The target is thioredoxin from Mycoplasmatota, a small protein of the family that reduces disulfide bonds.

Target sequence: MLKELNKEQVLQEIQTGKPKLLVFYAQWCGPCRMYKSSLEEIASKDGLDVLRVDIDAHKEFAGEAGVQSIPFSQVYNNGKLVKQFTGFKPYEVLKQDVQEILK

The site combines helical residues with neighboring loops, and the binder is an antibody Fv.

Starting design: VH: EVQLVESGAEVKKPGSSVKVSCKASGYTFTDYDMHWVRQAPGQGLEWMGGIVIDLDKAYYAQKFQGRVTITADESTSTAYMELSSLRSEDTAVYYCARLVNNNHPYFDVWGQGTTVTVSS VL: QSALTQPASVSGSLGQSVTISCTGTSSDFKNLRLVSWYQQHPGKAPNLMIYESFRGSGVSNRFSGSKSGNTASLTISGLQAEDEADYYCSSRSLSPEIVFGGGTKLTVL

Co-folded model of the target and the binder:
């Protein structure tokens, strides 16, 4: 399921070592709204923990994460950043891109 | 045919408010964002704000924060922009414009413009 | 004071080509993304010409758009009298704000 988190909550989730998909977004962002359905699908079908951060509410954290365009995705496994990318992905593309951490 | 039809011209006194309407037709109103752009005589285009209609969430340029309110009525497919505490500098043509908000945000359809004149 | 700077005016003769520039002048626009261009004839609403490298519906292939770094360009080839108008670029960064350039008046000689 999708969790709406601040910086401290994100860091706590990453520290568990479990696979996480961290997504920076804004409500005014059209592609971010499209991406939400892909995120819901991978969370429900594949059990991936999806963490969402609203850049309007968390500007400093977004800056620290190096966000330059949205939606912006970071994949964590074993407490470490393993992949990041920008833009909307349909569910099937997203699943393929993160399939190694879903095992 | 996609159309945006704005309300008629207004003449206002300083200190009053104006509310401009923008009626949309020919498309699903909630599928697109609606924005307001004004143009003072002899000047360029100035973004005022916009609304994500299906979220009922409006955003405003800092310059207009506190004076502008943007709303939408889904039952009539009509967006509104209300500007309060009018000054002579607010004399302008006010456009509504539909935002295609995908990977390449752009305004594909514009209203005809509403002239608002603020004079004593 | 726009974060997008355009020349105030450009001119060209019938049948020639002209290019109108749009330059990002702030940190938010150091690398221009998602640029669109609008044509406005006197007394009329603006009309979409270009978004990124794509033409708006019904727009002549004489109009093309490009960008590199902090500068976007609108190129109009085979100038016609009807091309005489004001032209505005527009872009958005990481805020809901949509910024317009100051506009360029094109005169066809």
């Amino acid at each position: 399921m999708l969790k709406e988190l601040n910086k401290e909550q994100v860091l706590q989730e990453i520290q568990t070592g479990k696979p996480k998909l961290l997504v920076f977004y804004a409500q005014w962002c059209g592609p971010c709204r499209m991406y939400k359905s892909s995120l819901e699908e991978i969370a429900s079908k594949d059990g991936l923990d999806v963490l969402r951060v609203d850049i309007d509410a968390h500007k400093e954290f977004a800056g620290e994460a190096g966000v330059q365009s949205i939606p912006f995705s970071q994949v964590y496994n074993n407490g470490k950043l393993v992949k990041q990318f920008t833009g909307f992905k349909p569910y099937e593309v997203l699943k393929q891109d993160v399939q190694e951490i879903l095992k | 045919e996609v159309q945006l039809v704005e309300s008629g011209a207004e003449v206002k006194k300083p200190g009053s408010s104006v509310k401009v309407s923008c009626k949309a037709s020919g498309y699903t109103f909630t599928d697109y964002d609606m924005h307001w752009v004004r143009q003072a005589p002899g000047q360029g285009l100035e973004w005022m704000g916009g609304i994500v209609i299906d979220l009922d969430k409006a955003y405003y340029a800092q310059k207009f924060q506190g004076r502008v309110t943007i709303t939408a009525d889904e039952s009539t497919s009509t967006a509104y922009m209300e500007l309060s505490s009018l000054r002579s500098e607010d004399t302008a043509v006010y456009y509504c414009a539909r935002l295609v908000n995908n990977n390449h945000p752009y305004f594909d359809v514009w209203g005809q413009g509403t002239t608002v004149t603020v004079s004593s | 004071q726009s974060a997008l700077t355009q020349p105030a005016s450009v001119s060209g003769s019938l049948g020639q080509s002209v290019t109108i520039s749009c330059t990002g002048t702030s940190s938010d626009f150091k690398n221009l993304r998602l640029v669109s261009w609008y044509q406005q004839h006197p007394g009329k609403a603006p009309n979409l010409m270009i978004y990124e490298s794509f033409r708006g519906s019904g727009v002549s292939n004489r109009f093309s758009g490009s960008k590199s770094g902090n500068t976007a360009s609108l190129t109009i080839s085979g100038l016609q009298a009807e091309d005489e108008a004001d032209y505005y670029c527009s872009s958005r960064s990481l805020s809901p704000e949509i910024v317009f350039g100051g506009g360029t008046k094109l005169t066809v000689l």

Numbering runs sequentially along each chain. On the target, helices supply G30, P31, R33 and M34, while loops supply Q27, W28, C29, I55 and V67 through I70. All structures and binding effects here are computed, and none has been tested by experiment. Each round modifies the baseline, the best design so far.

## Round 1

What happens with light-chain S95M in CDR-L3?

Result: The variant comes out far behind in the prediction. The serine only grazes target W28, yet with methionine the antibody has no reliable modeled placement. The contacts do not explain so large a loss.

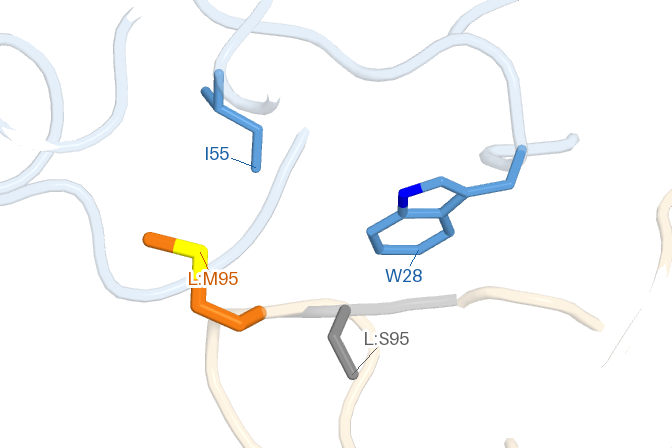
Light-chain S95M is shown near target W28 and I55, with the old side chain gray, the new one orange and target residues blue. Dashes in these pictures mark polar contacts in a single prediction; the description keeps to bonds found in a majority of the models.

## Round 2

How do heavy-chain K57Q and Y59N fare together in CDR-H2?

Result: The prediction puts the pair far behind. In the baseline, the lysine rests against target Q27 and the tyrosine against W28, whereas the variant finds no convincing fit. Losing an aromatic partner for tryptophan may matter, but the two effects are not separated.

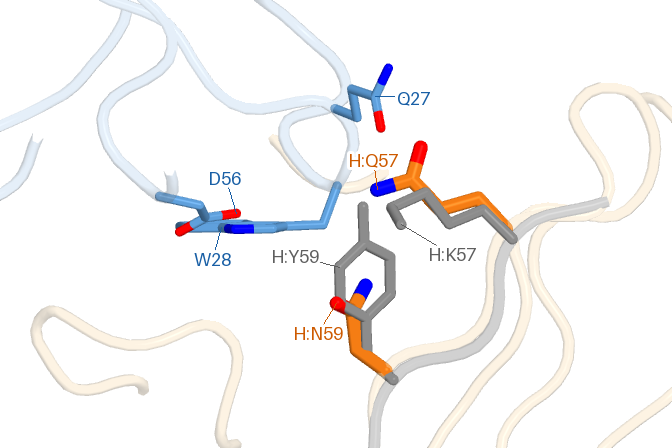
Heavy-chain K57Q and Y59N are overlaid on the earlier pose beside target Q27, W28 and D56.

## Round 3

What follows from heavy-chain N101D in CDR-H3 with light-chain S93G in CDR-L3?

Result: This design comes out ahead in the prediction and becomes the baseline. The asparagine hydrogen-bonds to the backbone of target W28 and G30. Aspartate keeps only the G30 bond but extends its packing from G30 to P31, and heavy-chain V52 now meets target R33. Light-chain position 93 brushes W28 either way. A negative charge may suit backbone amides at the start of a helix, although neither substitution can take sole credit.

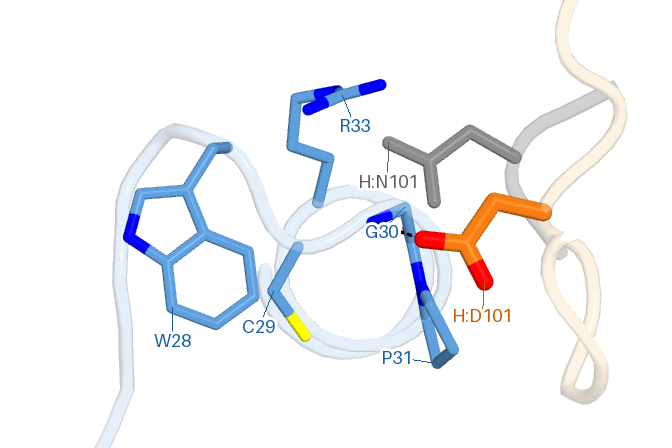
Heavy-chain N101D is shown with target W28, C29, G30, P31 and R33.

## Round 4

What does heavy-chain K57T do?

Result: It falls far behind in the prediction. Lysine lies against target Q27, while threonine leaves the complex without a dependable model. A short, branched side chain may lack the necessary reach.

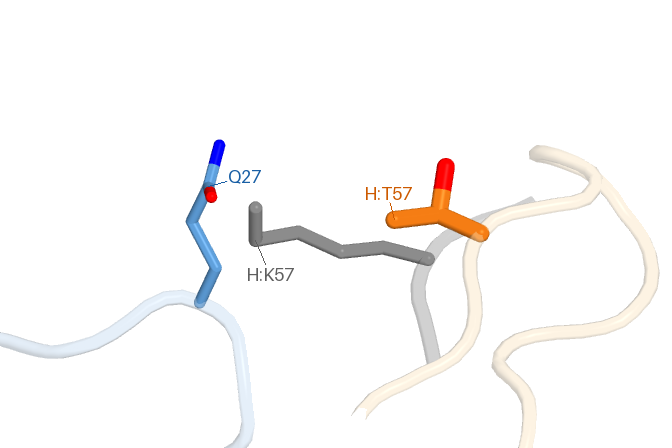
Heavy-chain K57T is overlaid on the earlier pose beside target Q27.

## Round 5

How does heavy-chain D33E in CDR-H1 compare?

Result: Glutamate comes out far behind in the prediction. Aspartate forms a salt bridge with target R33, but its replacement only skims W28 and G30. Heavy-chain D101 also loses its hydrogen bond and packing with G30, and light-chain R92 loses a hydrogen bond to the W28 backbone. Since the charge is unchanged, the extra methylene probably upsets the geometry.

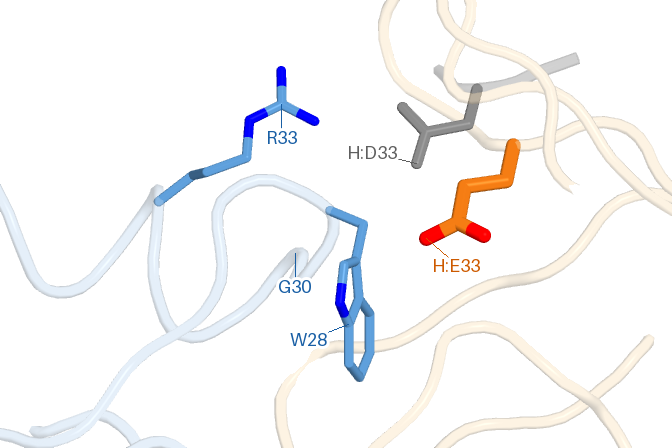
Heavy-chain D33E appears with target W28, G30 and R33.

## Round 6

What happens when heavy-chain D101T joins light-chain R92Y in CDR-L3?

Result: Together they land far behind in the prediction. The aspartate and arginine lie against target G30 and W28 respectively, each with a backbone hydrogen bond. No trustworthy arrangement emerges once both charged groups are replaced, and either loss could be responsible.

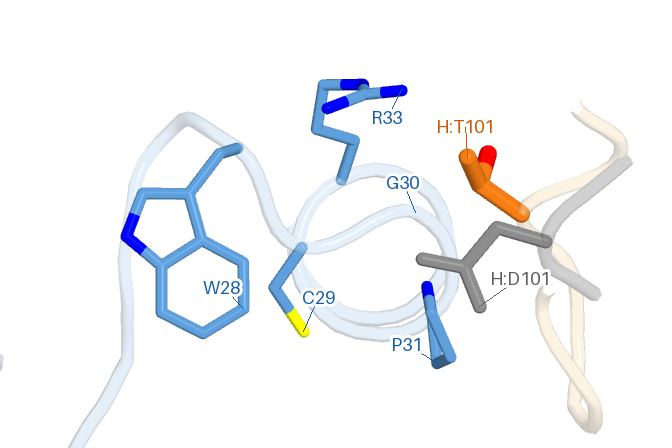
Heavy-chain D101T is overlaid on the earlier pose near target W28, G30, P31 and R33.

## Round 7

What is the effect of light-chain R92K?

Result: The prediction places lysine far behind. Arginine both covers target W28 and bonds to its backbone, while the variant's placement is uncertain. Positive charge alone seems insufficient, perhaps because lysine lacks the flat, multiple-donor guanidinium group.

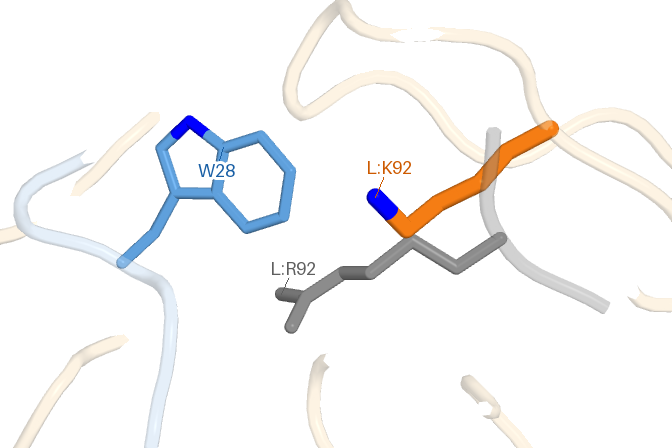
Light-chain R92K is shown beside target W28.

## Round 8

How does light-chain P96W in CDR-L3 fare?

Result: It ends up far behind in the prediction. Proline nestles against target W28, but tryptophan yields no credible docking. Its double ring may be too large for this space.

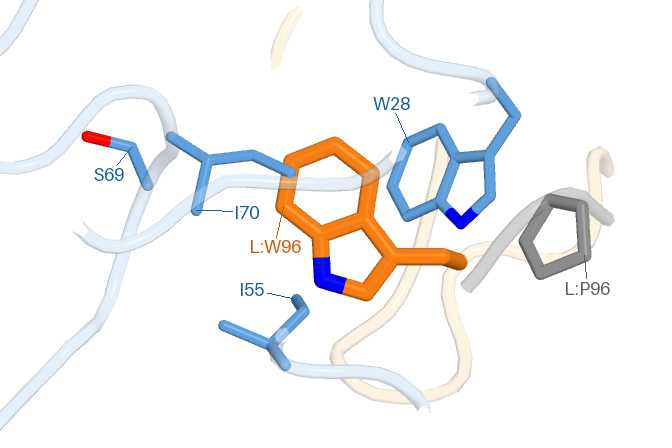
Light-chain P96W is overlaid on the earlier pose with target W28, I55, S69 and I70.

## Round 9

What does heavy-chain N103G in CDR-H3 change?

Result: Glycine comes out ahead in the prediction and is carried forward. Asparagine lightly touches target P31 and F88, and glycine retains only the faint P31 contact. Elsewhere, heavy-chain V52 gains packing against W28. A smaller, more flexible residue may let the surrounding loops settle.

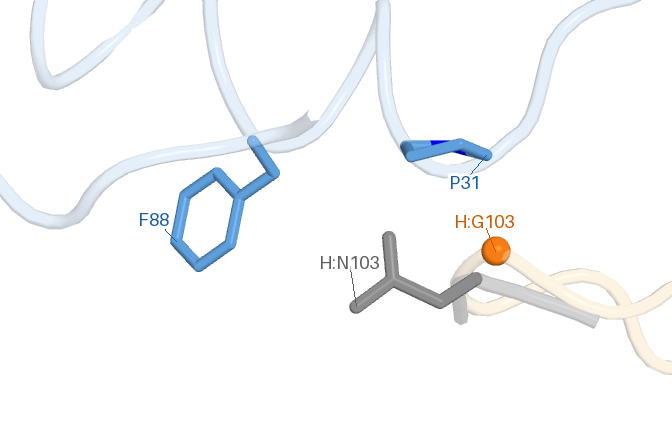
Heavy-chain N103G appears with target P31 and F88.

## Round 10

Where do light-chain S95R and P96N leave the design?

Result: They leave it far behind in the prediction. Position 95 trades a glancing contact with target W28 for packing against target K59, bringing two positive charges together. Asparagine preserves proline's contact with W28, but heavy-chain V52 loses its packing against target R33. Repulsion is a plausible cause, though the pairing prevents a firm assignment.

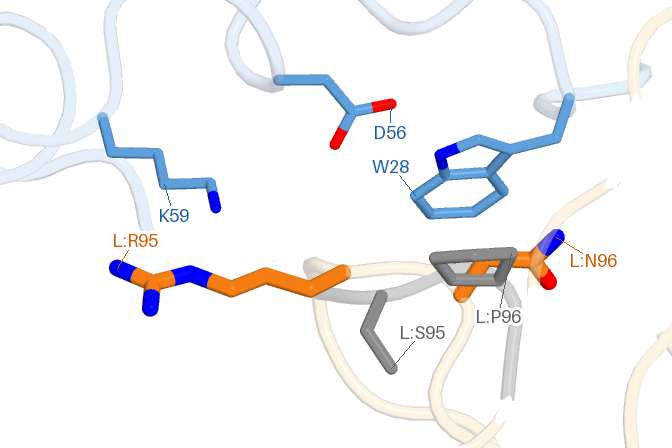
Light-chain S95R and P96N are shown with target W28, D56 and K59.

## Round 11

What comes of light-chain F54N in CDR-L2?

Result: It comes out about level in the prediction, so the baseline stays. Neither residue makes lasting contact with the target, which probably explains the tolerance, even though heavy-chain V52 loses its packing against W28.

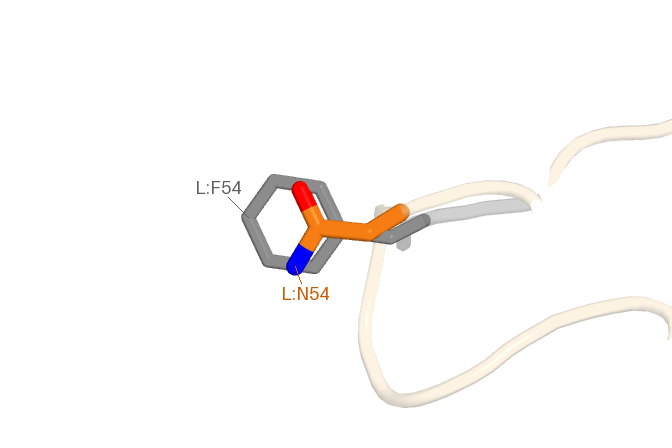
Light-chain F54N is shown with no target residue close enough to draw.

## Round 12

How does heavy-chain P105L in CDR-H3 compare?

Result: Leucine moves ahead in the prediction and joins the baseline. Neither side chain steadily touches the target. Heavy-chain K57 picks up packing against target Q27, while heavy-chain V52 gives up W28. The contacts offer no clear explanation, but removing proline's backbone constraint could act indirectly.

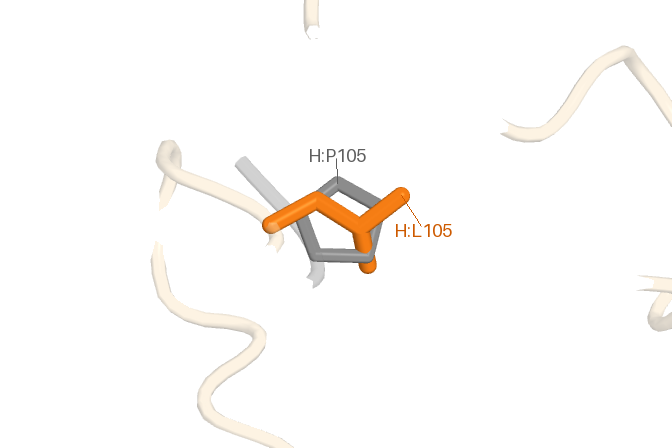
Heavy-chain P105L is shown with no target residue within drawing range.

## Round 13

What happens with light-chain R33Y in CDR-L1 and L94Y in CDR-L3?

Result: The two tyrosines come out far behind in the prediction. Light-chain position 33 merely shifts a faint contact from target S69 to Q68. At position 94, leucine spans target I55 and V67 through I70, whereas tyrosine packs against only V67 and Q68 and bonds to their backbones. Those hydrogen bonds may not repay the lost hydrophobic contacts with I55 and I70, although this substitution is not tested alone.

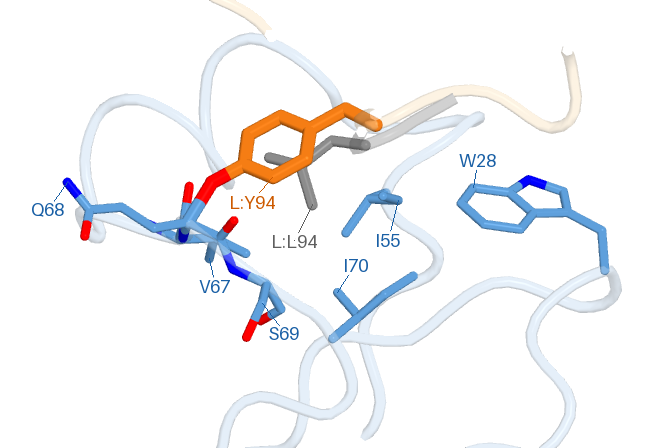
Light-chain L94Y appears with target W28, I55 and V67 through I70.

## Round 14

How do light-chain S95F and P96V fare together?

Result: The prediction has them roughly even with the baseline, and neither is kept. Phenylalanine exchanges serine's slight touch on target W28 for packing against I55 and K59, and valine maintains proline's W28 contact. Heavy-chain V52 shifts from target R33 to W28, while light-chain L94 loses I70. Gains and losses may cancel.

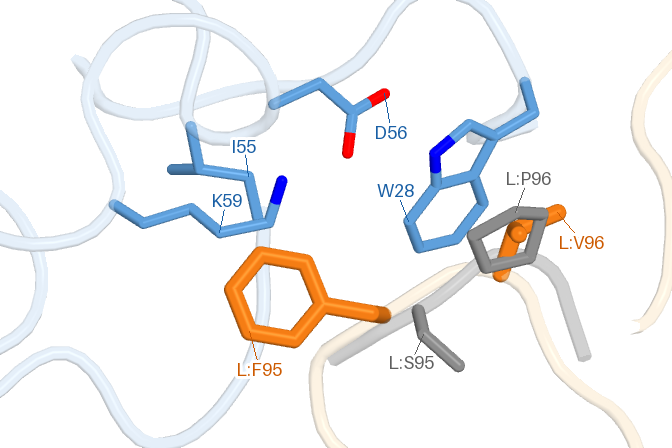
Light-chain S95F and P96V are shown with target W28, I55, D56 and K59.

## Round 15

What does light-chain R33L do?

Result: It is essentially tied in the prediction, and the baseline stands. Both residues just graze target S69, so the charge seems dispensable. This points toward light-chain L94Y as the problem in round 13, without proving it.

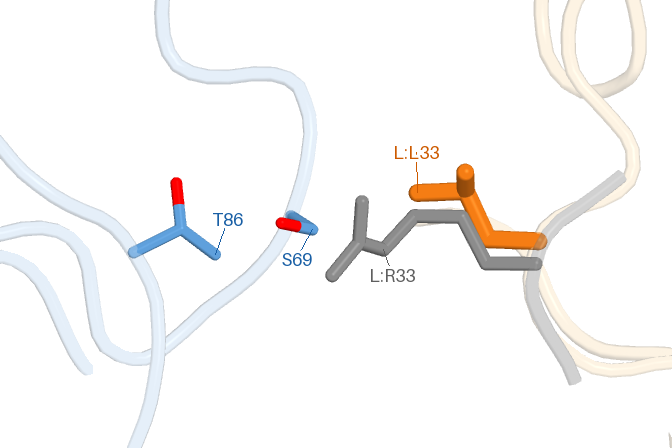
Light-chain R33L appears beside target S69 and T86.

## Round 16

What follows from heavy-chain D101I and N102M in CDR-H3?

Result: The pair drops far behind in the prediction. Isoleucine leans on target R33 in place of aspartate's hydrogen bond and packing at G30. Methionine presses against target M34, where asparagine only skims P31 and M34. Light-chain R33 and R92 gain hydrogen bonds to the backbone of target Q68 and W28 respectively. Losing the G30 anchor may outweigh these gains, but neither substitution is isolated.

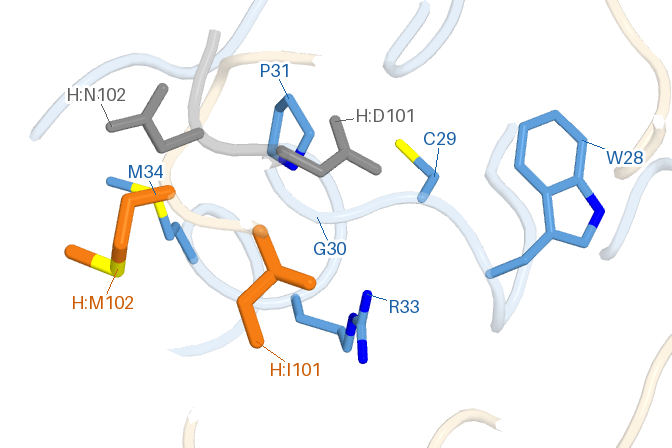
Heavy-chain D101I and N102M are shown with target W28, G30, P31, R33 and M34.

## The best design

The final baseline carries heavy-chain N101D, N103G and P105L with light-chain S93G. It comes out far ahead of the start in the prediction, with a confidently modeled interface.

Final design: VH: EVQLVESGAEVKKPGSSVKVSCKASGYTFTDYDMHWVRQAPGQGLEWMGGIVIDLDKAYYAQKFQGRVTITADESTSTAYMELSSLRSEDTAVYYCARLVDNGHLYFDVWGQGTTVTVSS VL: QSALTQPASVSGSLGQSVTISCTGTSSDFKNLRLVSWYQQHPGKAPNLMIYESFRGSGVSNRFSGSKSGNTASLTISGLQAEDEADYYCSSRGLSPEIVFGGGTKLTVL

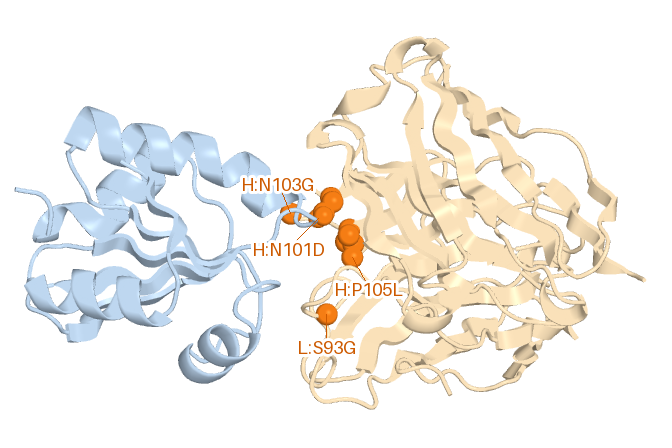
The whole final complex shows the target in pale blue and the binder in pale orange, with side chains that differ from the start as orange spheres.

## What this target wants

The predictions favor surrounding target W28 with an aromatic heavy-chain Y59, the guanidinium of light-chain R92 and a compact residue such as proline at light-chain 96. Along the helix, they favor aspartates at heavy-chain 33, for the salt bridge to target R33, and at heavy-chain 101, for the G30 backbone. Aliphatic heavy-chain V52 and L55 pack against target R33, while L55 and the long heavy-chain K57 reach Q27. Light-chain L94 supplies hydrophobic cover for target I55 and V67 through I70. Away from the main contacts, heavy-chain G103 and L105 are preferred.

The predictions argue against heavy-chain D33E and light-chain R92K despite their conserved charges, and against shortening heavy-chain K57 or placing methionine at light-chain 95 or tryptophan at 96. With less certainty, because they are tested only in pairs, they also disfavor tyrosine at light-chain 94, threonine or isoleucine at heavy-chain 101, and a positive charge at light-chain 95 beside target K59.